# Nanobody variants against a bacterial PIN domain

The target is a bacterial PIN domain-containing protein, possibly one domain of a longer chain. The site is largely helical and mixes leucines and valines with charged and polar side chains. All structures and binding effects described here are predicted by computation, and none is measured.

Target sequence: MVLVDTNVLIDVLEDDPQWAEWSVTRLRQLSAAHELAINPIVYAELSLAFEQVEELETVVSDLQLRFMEIPRAALFLAGKAFMRYRRKGGMKHNVLPDFFIGAHAAVAELPLLTRDTRRYRTYFPTVHVISPDA

Starting nanobody (VHH) sequence: EVQLVESGGGLVQPGGSLRLSCAASGNTFRYFEMSWVRQAPGKGLEWVATISPSGSSTDYVDSVKGRFTISRDNAKKSLYLQMNSLRAEDTAVYYCARLAWRSNEIDYRGQGTLVTVSS

Structure prediction before any mutation:
Amino acid sequence: MVLVDTNVLIDVLEDDPQWAEWSVTRLRQLSAAHELAINPIVYAELSLAFEQVEELETVVSDLQLRFMEIPRAALFLAGKAFMRYRRKGGMKHNVLPDFFIGAHAAVAELPLLTRDTRRYRTYFPTVHVISPDA
Amino acid sequence: EVQLVESGGGLVQPGGSLRLSCAASGNTFRYFEMSWVRQAPGKGLEWVATISPSGSSTDYVDSVKGRFTISRDNAKKSLYLQMNSLRAEDTAVYYCARLAWRSNEIDYRGQGTLVTVSS
């Protein structure tokens, strides 16, 4: 099971000139050997790209993405990771999507597929991150 | 559900050219490999060409190499086949096909467009 971050799916959907080829290649490679998953935070972020829920549901079904609920332990960890972010001088006042996604991967012991690694490596060092830099 | 609609078929003389188009519905076109396949009268399906999701990689059956060019426009959700130097043996119904997410099997195919190459 691999948890997929929003940026990987958006790169392909929007045909990003820099990242779309990497993102689609890794999605296809991993889907051949693993089940791919998204969580409620990734789903909510994806919704910004669509006017109708049916359009997003087509992406979920066509790519055979498993929808995984976030465990309460991961929600709690996300809050604690955000407190460490604030102590390091982080300027945001609300828990960022990355903290929910990273905490889910950490608690559920899932590899995380993402293009953008810095916050995950800083706040969730136990997570196996699959990225262009790895 | 994905719909694929082909167009651009017709009657053409040997040595002529045609450009086939395929319009895809939905919003997942960019994720999938796409192919053209064809069926000559009284024969089975023959694979013609395949293109990667980004368009960066293409492959062709030997009989059309150098004459046919597969391409795609992900913004328009469209697949194309430029057919040059057409021969009588290219006469067939041409189908736009989407390859399945986890295999090289076809999961959606259009209704087809007829290409007839005749003097």
């Amino acid at each position: 099971m691999v948890l997929v971050d929003t940026n990987v799916l958006i790169d392909v959907l929007e045909d990003d000139p820099q990242w779309a080829e990497w993102s689609v290649t890794r999605l296809r490679q991993l889907s051949a050997a693993h089940e791919l998953a998204i969580n409620p935070i990734v789903y909510a972020e994806l919704s910004l790209a669509f006017e109708q829920v049916e359009e997003l549901e087509t992406v979920v079904s066509d790519l055979q993405l498993r929808f995984m609920e976030i465990p309460r332990a991961a929600l709690f960890l996300a809050g604690k990771a955000f407190m460490r972010y604030r102590r390091k001088g982080g300027m945001k006042h609300n828990v960022l999507p990355d903290f929910f996604i990273g905490a889910h991967a950490a608690v559920a012991e899932l590899p995380l597929l993402t293009r953008d690694t810095r916050r995950y490596r800083t706040y969730f060092p136990t997570v196996h991150v699959i990225s262009p830099d790895a | 559900e994905v719909q694929l609609v082909e167009s651009g078929g017709g009657l053409v003389q040997p040595g002529g050219s045609l450009r086939l188009s395929c319009a895809a519905s939905g919003n997942t076109f960019r994720y999938f490999e796409m192919s053209w396949v064809r069926q000559a009268p009284g024969k089975g399906l023959e694979w013609v060409a395949t293109i990667s999701p980004s368009g960066s990689s293409t492959d062709y059956v030997d009989s059309v190499k150098g004459r046919f060019t597969i391409s795609r426009d992900n913004a328009k959700k469209s697949l194309y086949l430029q057919m040059n130097s057409l021969r009588a043996e290219d006469t067939a119904v041409y189908y736009c096909a989407r390859l399945a997410w986890r295999s090289n099997e076809i999961d959606y195919r259009g209704q087809g467009t007829l290409v007839t190459v005749s003097s």

Numbering runs sequentially along each chain and follows no antibody scheme. Each variant is built on and compared with the current lead, initially the starting nanobody.

## CDR3 and the hydrophobic patch under CDR1

With leucine in place of Arg102 in the binder's CDR3, predicted affinity is far lower. The arginine hydrogen-bonds to the backbone of target Ser31 and to target Gln64, against which it also rests. A leucine side chain can make neither bond, a plausible cause, though the variant cannot be placed reliably on the target.

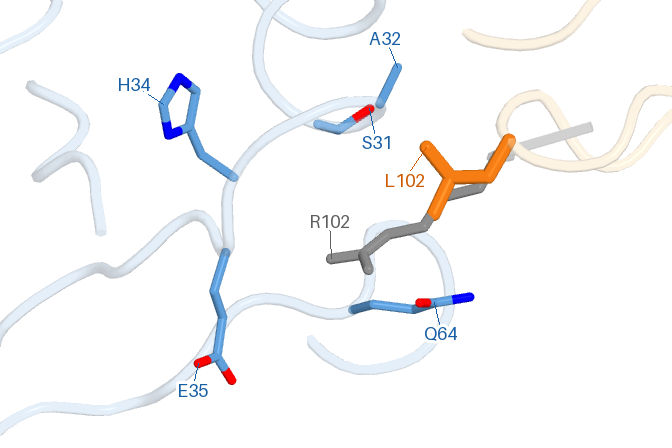
Leucine (orange) in place of binder Arg102 (gray), overlaid on the earlier pose, with target residues including Ser31 and Gln64 in blue. Dashes in these pictures mark polar contacts in a single prediction; the discussion ignores those that don't recur across predictions.

Tryptophan in place of Tyr31 in CDR1 gives much higher predicted affinity and becomes the current lead. The tyrosine touches target Val12, Leu13 and Leu63 and hydrogen-bonds to the Leu9 backbone. Tryptophan gives up that bond but extends the packing to target Leu9 and Val59, while binder Arg30 gains a bond to the target's Leu13 backbone. Fuller coverage of this hydrophobic patch seems to outweigh the lost bond and some lost packing by binder Asn27 and Phe32.

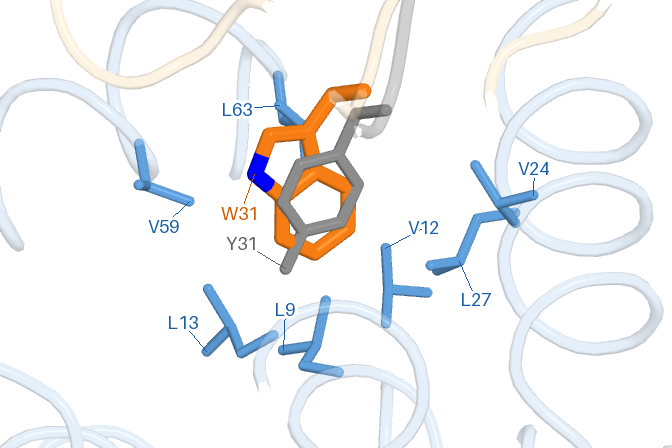
Tryptophan in place of binder Tyr31, among target Leu9, Val12, Leu13, Val59 and Leu63.

Predicted affinity is lower with serine in place of Trp101 in CDR3. The tryptophan lies against target Leu27, Arg28, Ser31 and Leu63, hydrogen-bonding to Ser31, to the Leu63 backbone and, through its own backbone, to Arg28. Serine only grazes target Arg28 and Gln64, and is probably too small to span this surface.

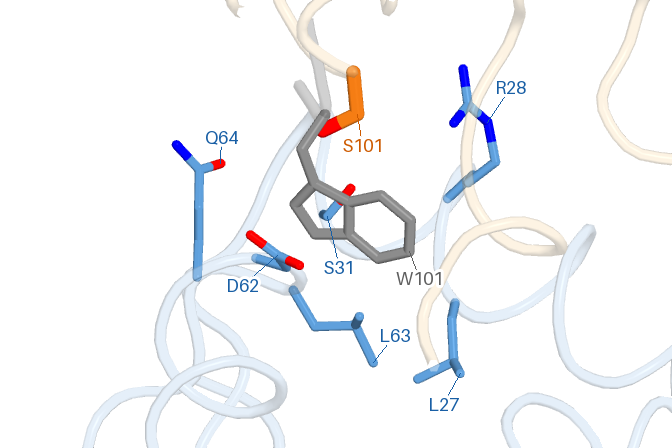
Serine in place of binder Trp101, with target Leu27, Arg28, Ser31 and Leu63.

Pairing tyrosine in place of Arg102 with methionine in place of Ser103 lowers the binder's predicted affinity. Tyrosine contacts target Ser31, Ala32 and Gln64 but lacks arginine's hydrogen bond to Ser31. Methionine finds no lasting contact, and the backbone bond from position 103 to target Arg28 disappears. Either loss could matter, since the swaps come together.

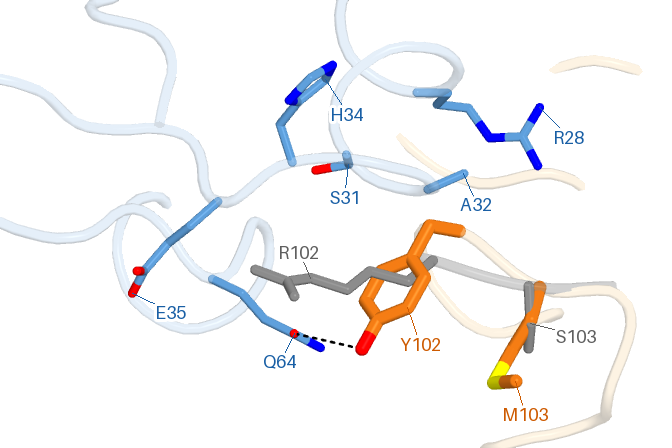
Tyrosine and methionine in place of binder Arg102 and Ser103, near target Arg28, Ser31, Ala32 and Gln64.

Phenylalanine in place of the binder's Trp101 makes predicted affinity far lower. The smaller ring still meets target Leu27, Arg28, Ser31 and Leu63, but the position's hydrogen bonds vanish. Phenylalanine lacks tryptophan's ring NH, and aromatic packing alone appears insufficient. The contacts do not explain why it costs more than serine.

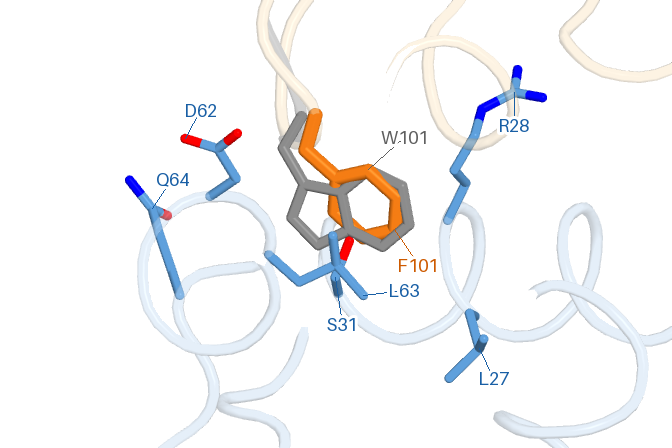
Phenylalanine in place of binder Trp101, beside target Leu27, Arg28, Ser31 and Leu63.

A binder with glutamine in place of Glu33 and isoleucine in place of Trp101 has much lower predicted affinity. Its bound arrangement is too uncertain to read contacts from. The swaps remove both the charge that pairs with target Arg28 and the ring that reaches target Leu27 and Leu63. The other variants at 101 make isoleucine a likely contributor, but its effect is not isolated.

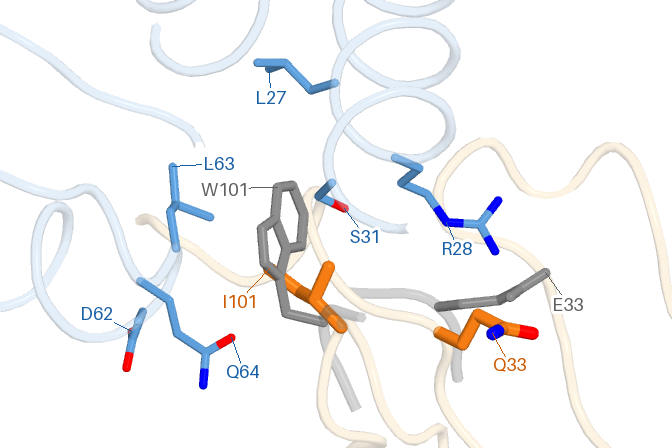
Glutamine and isoleucine in place of binder Glu33 and Trp101, with target Leu27, Arg28, Ser31 and Leu63.

## Around target Asp62 and Val24

Predicted affinity falls sharply with tryptophan in place of Thr28 in CDR1. Threonine fits against target Thr58, Val59 and Asp62 and hydrogen-bonds to Asp62. Tryptophan merely brushes that aspartate, and binder Asn27 loses its bond to the target's Glu55 backbone. This stretch of helix seems to suit a compact polar side chain.

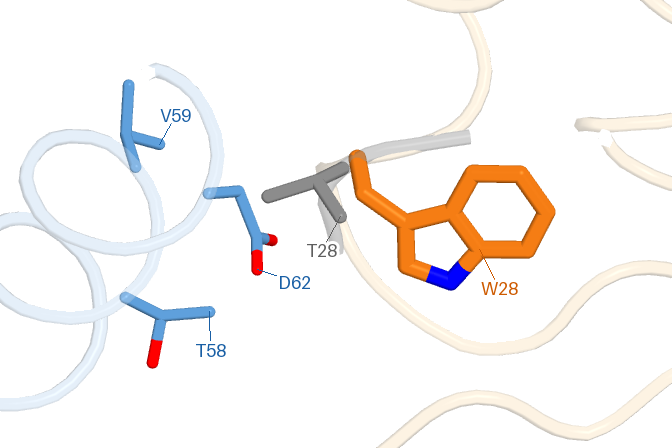
Tryptophan in place of binder Thr28, near target Thr58, Val59 and Asp62.

Tryptophan in place of Phe32, also in CDR1, leaves predicted affinity far lower. Phenylalanine rests against target Asp62 in the current lead, whereas the variant yields no dependable model of the complex. There may be too little room for the larger ring, though no contacts are available to confirm it.

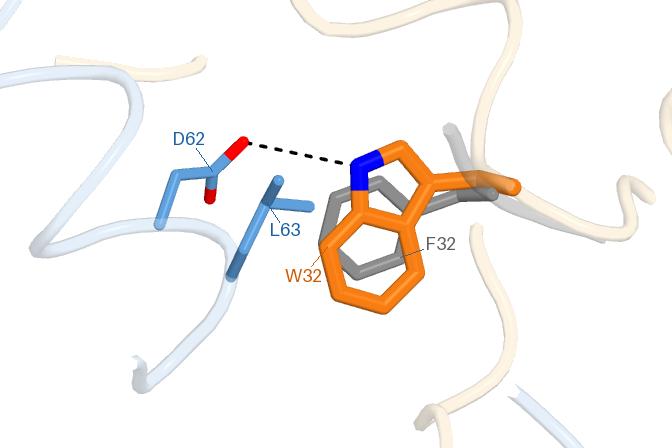
Tryptophan in place of binder Phe32, with target Asp62 and Leu63.

When the binder carries lysine in place of Thr28 and leucine in place of Pro53, predicted affinity is much lower. Threonine's hydroxyl bonds to target Asp62, and the proline, in CDR2, touches target Val24. Where the replacements would sit is uncertain, and neither can be blamed alone. Offering a positive charge near target Asp62 is evidently not enough in this combination.

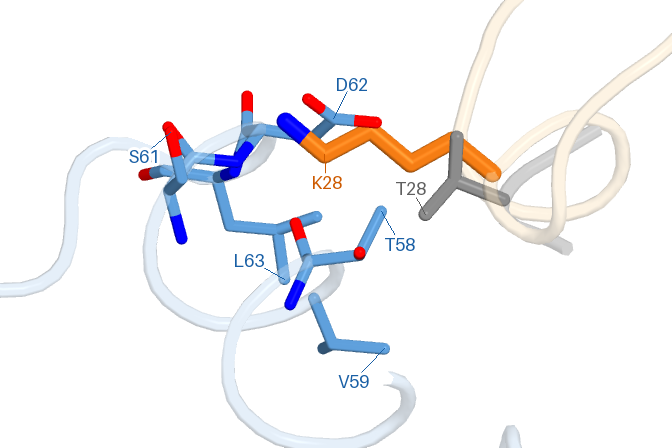
Lysine in place of binder Thr28, overlaid on the earlier pose, near target Thr58, Val59 and Asp62.

## CDR3 beside target Ser31 and Gln64

Lysine in place of Arg102, together with asparagine in place of Ser103, gives higher predicted affinity, and both swaps join binder Trp31 in the current lead. Lysine keeps arginine's hydrogen bond to target Ser31 and its contact with Gln64, and also bonds to the backbones of target Ser31 and His34. Asparagine only skims target Arg28, losing serine's backbone bond. Lysine's flexible, amine-tipped chain may suit these backbone carbonyls, but the gain belongs to the pair.

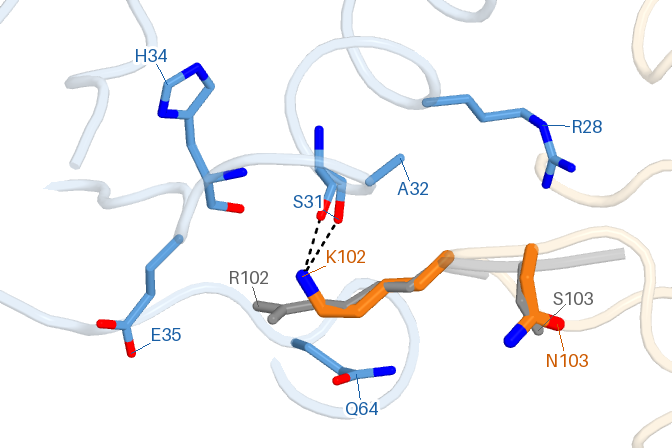
Lysine and asparagine in place of binder Arg102 and Ser103, with target Arg28, Ser31, His34 and Gln64.

With tyrosine in place of the binder's Ala100, predicted affinity drops steeply. Alanine lightly touches target Arg28, and tyrosine makes equally slight contact with target Gln64. CDR1 contacts also shift: some packing is gained, but binder Asn27 and Arg30 lose their bonds to the target backbone. The added bulk may displace the nanobody.

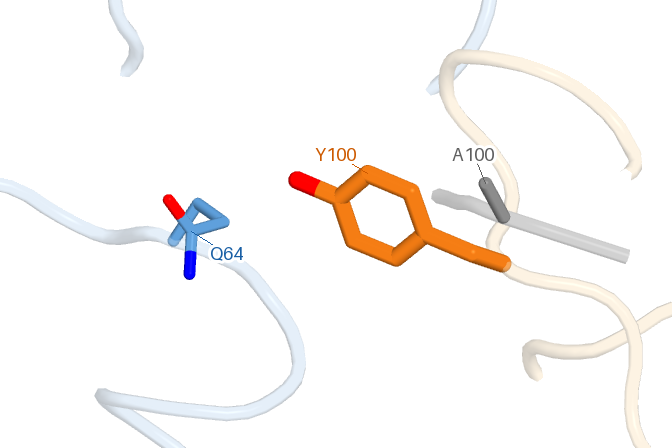
Tyrosine in place of binder Ala100, near target Gln64.

## Around target Val12 and Asp15

Valine in place of Trp31, combined with glycine in place of Ala100, gives the binder far lower predicted affinity. Valine reaches target Val12 and Leu63 but not Leu9, Leu13 or Val59, and glycine has no consistent partner. An underfilled hydrophobic patch would fit the earlier comparison with tyrosine at 31, although glycine could also loosen CDR3.

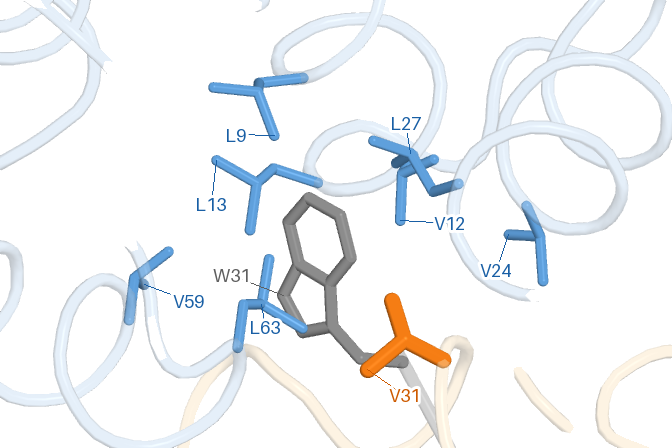
Valine in place of binder Trp31, among target Leu9, Val12, Leu13, Val59 and Leu63.

Predicted affinity is much lower with serine in place of Arg30 in CDR1. Arginine lies along target Val12, bonds to the Leu13 backbone and forms a salt bridge with Asp15. Serine retains only a glancing contact with target Val12, suggesting that reach, positive charge or both matter here.

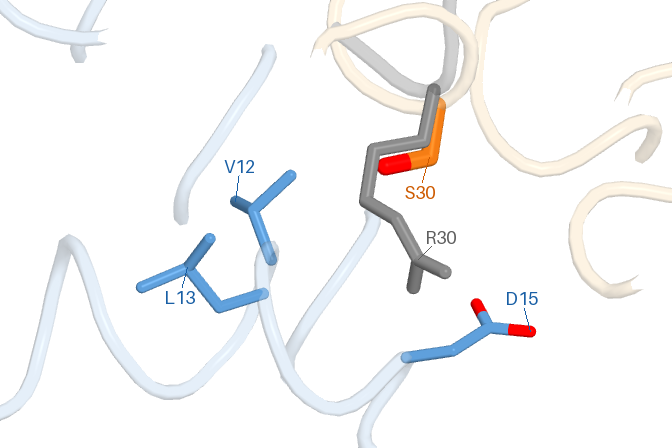
Serine in place of binder Arg30, with target Val12, Leu13 and Asp15.

## The target helix from Glu21 to Arg28

Tyrosine in place of Pro53 in CDR2 lowers predicted affinity. It preserves proline's contact with target Val24, adds packing against Glu21 and bonds to the backbones of target Ala20 and Glu21. However, binder Ser54 no longer rests against that glutamate. The contacts alone do not explain the decline, though proline's rigidity may help shape the loop.

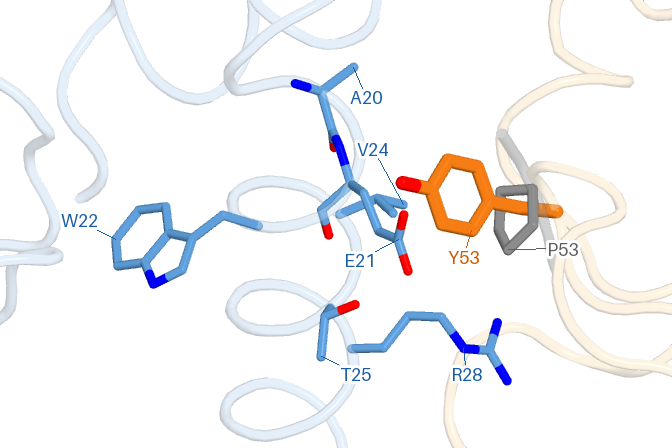
Tyrosine in place of binder Pro53, beside target Ala20, Glu21 and Val24.

With valine in place of Glu33 in CDR1, predicted affinity is higher, and the swap enters the current lead. Valine gives up glutamate's salt bridge to target Arg28 but stays in contact with it. That arginine now hydrogen-bonds to the backbone of binder Asn103 and to binder Asn104. Removing the glutamate may free it to engage CDR3, so a salt bridge need not be the most favorable way to meet a charge.

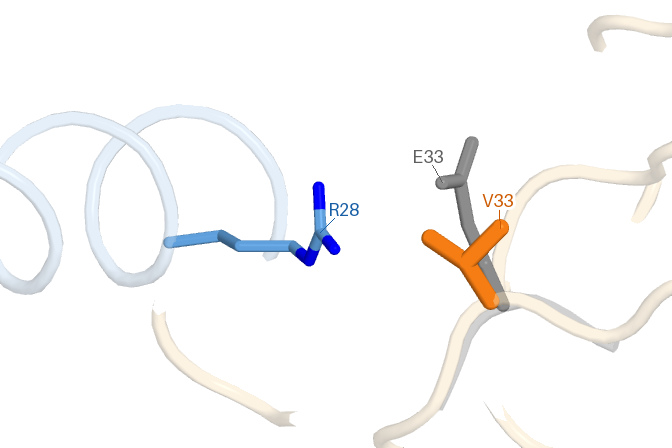
Valine in place of binder Glu33, next to target Arg28.

## The whole interface

The best design overall carries Trp31, Val33, Lys102 and Asn103, and its predicted affinity is far higher than the starting nanobody's. Its interface is modelled with confidence.

Final sequence: EVQLVESGGGLVQPGGSLRLSCAASGNTFRWFVMSWVRQAPGKGLEWVATISPSGSSTDYVDSVKGRFTISRDNAKKSLYLQMNSLRAEDTAVYYCARLAWKNNEIDYRGQGTLVTVSS

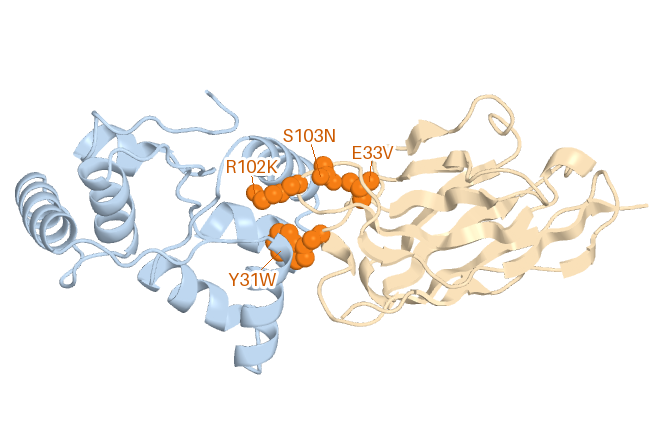
The final complex, with the target pale blue, the binder pale orange and side chains that differ from the start as orange spheres.

The predictions favor a binder anchored by two tryptophans. Trp31 covers the target's Leu9, Val12, Leu13, Val59 and Leu63, while Trp101 combines packing with hydrogen bonds to target Ser31 and the Leu63 backbone. Around these, they favor a compact, polar Thr28 facing target Asp62, a long, positive Arg30 reaching target Asp15, and valine over glutamate at 33 beside target Arg28. Binder position 102 appears to prefer a positively charged hydrogen-bond donor, with lysine alongside Asn103 the best combination tried.

The predictions argue against shrinking binder residues 30, 31 or 101, placing leucine at 102, or putting larger aromatic side chains in place of Thr28, Phe32, Pro53 or Ala100.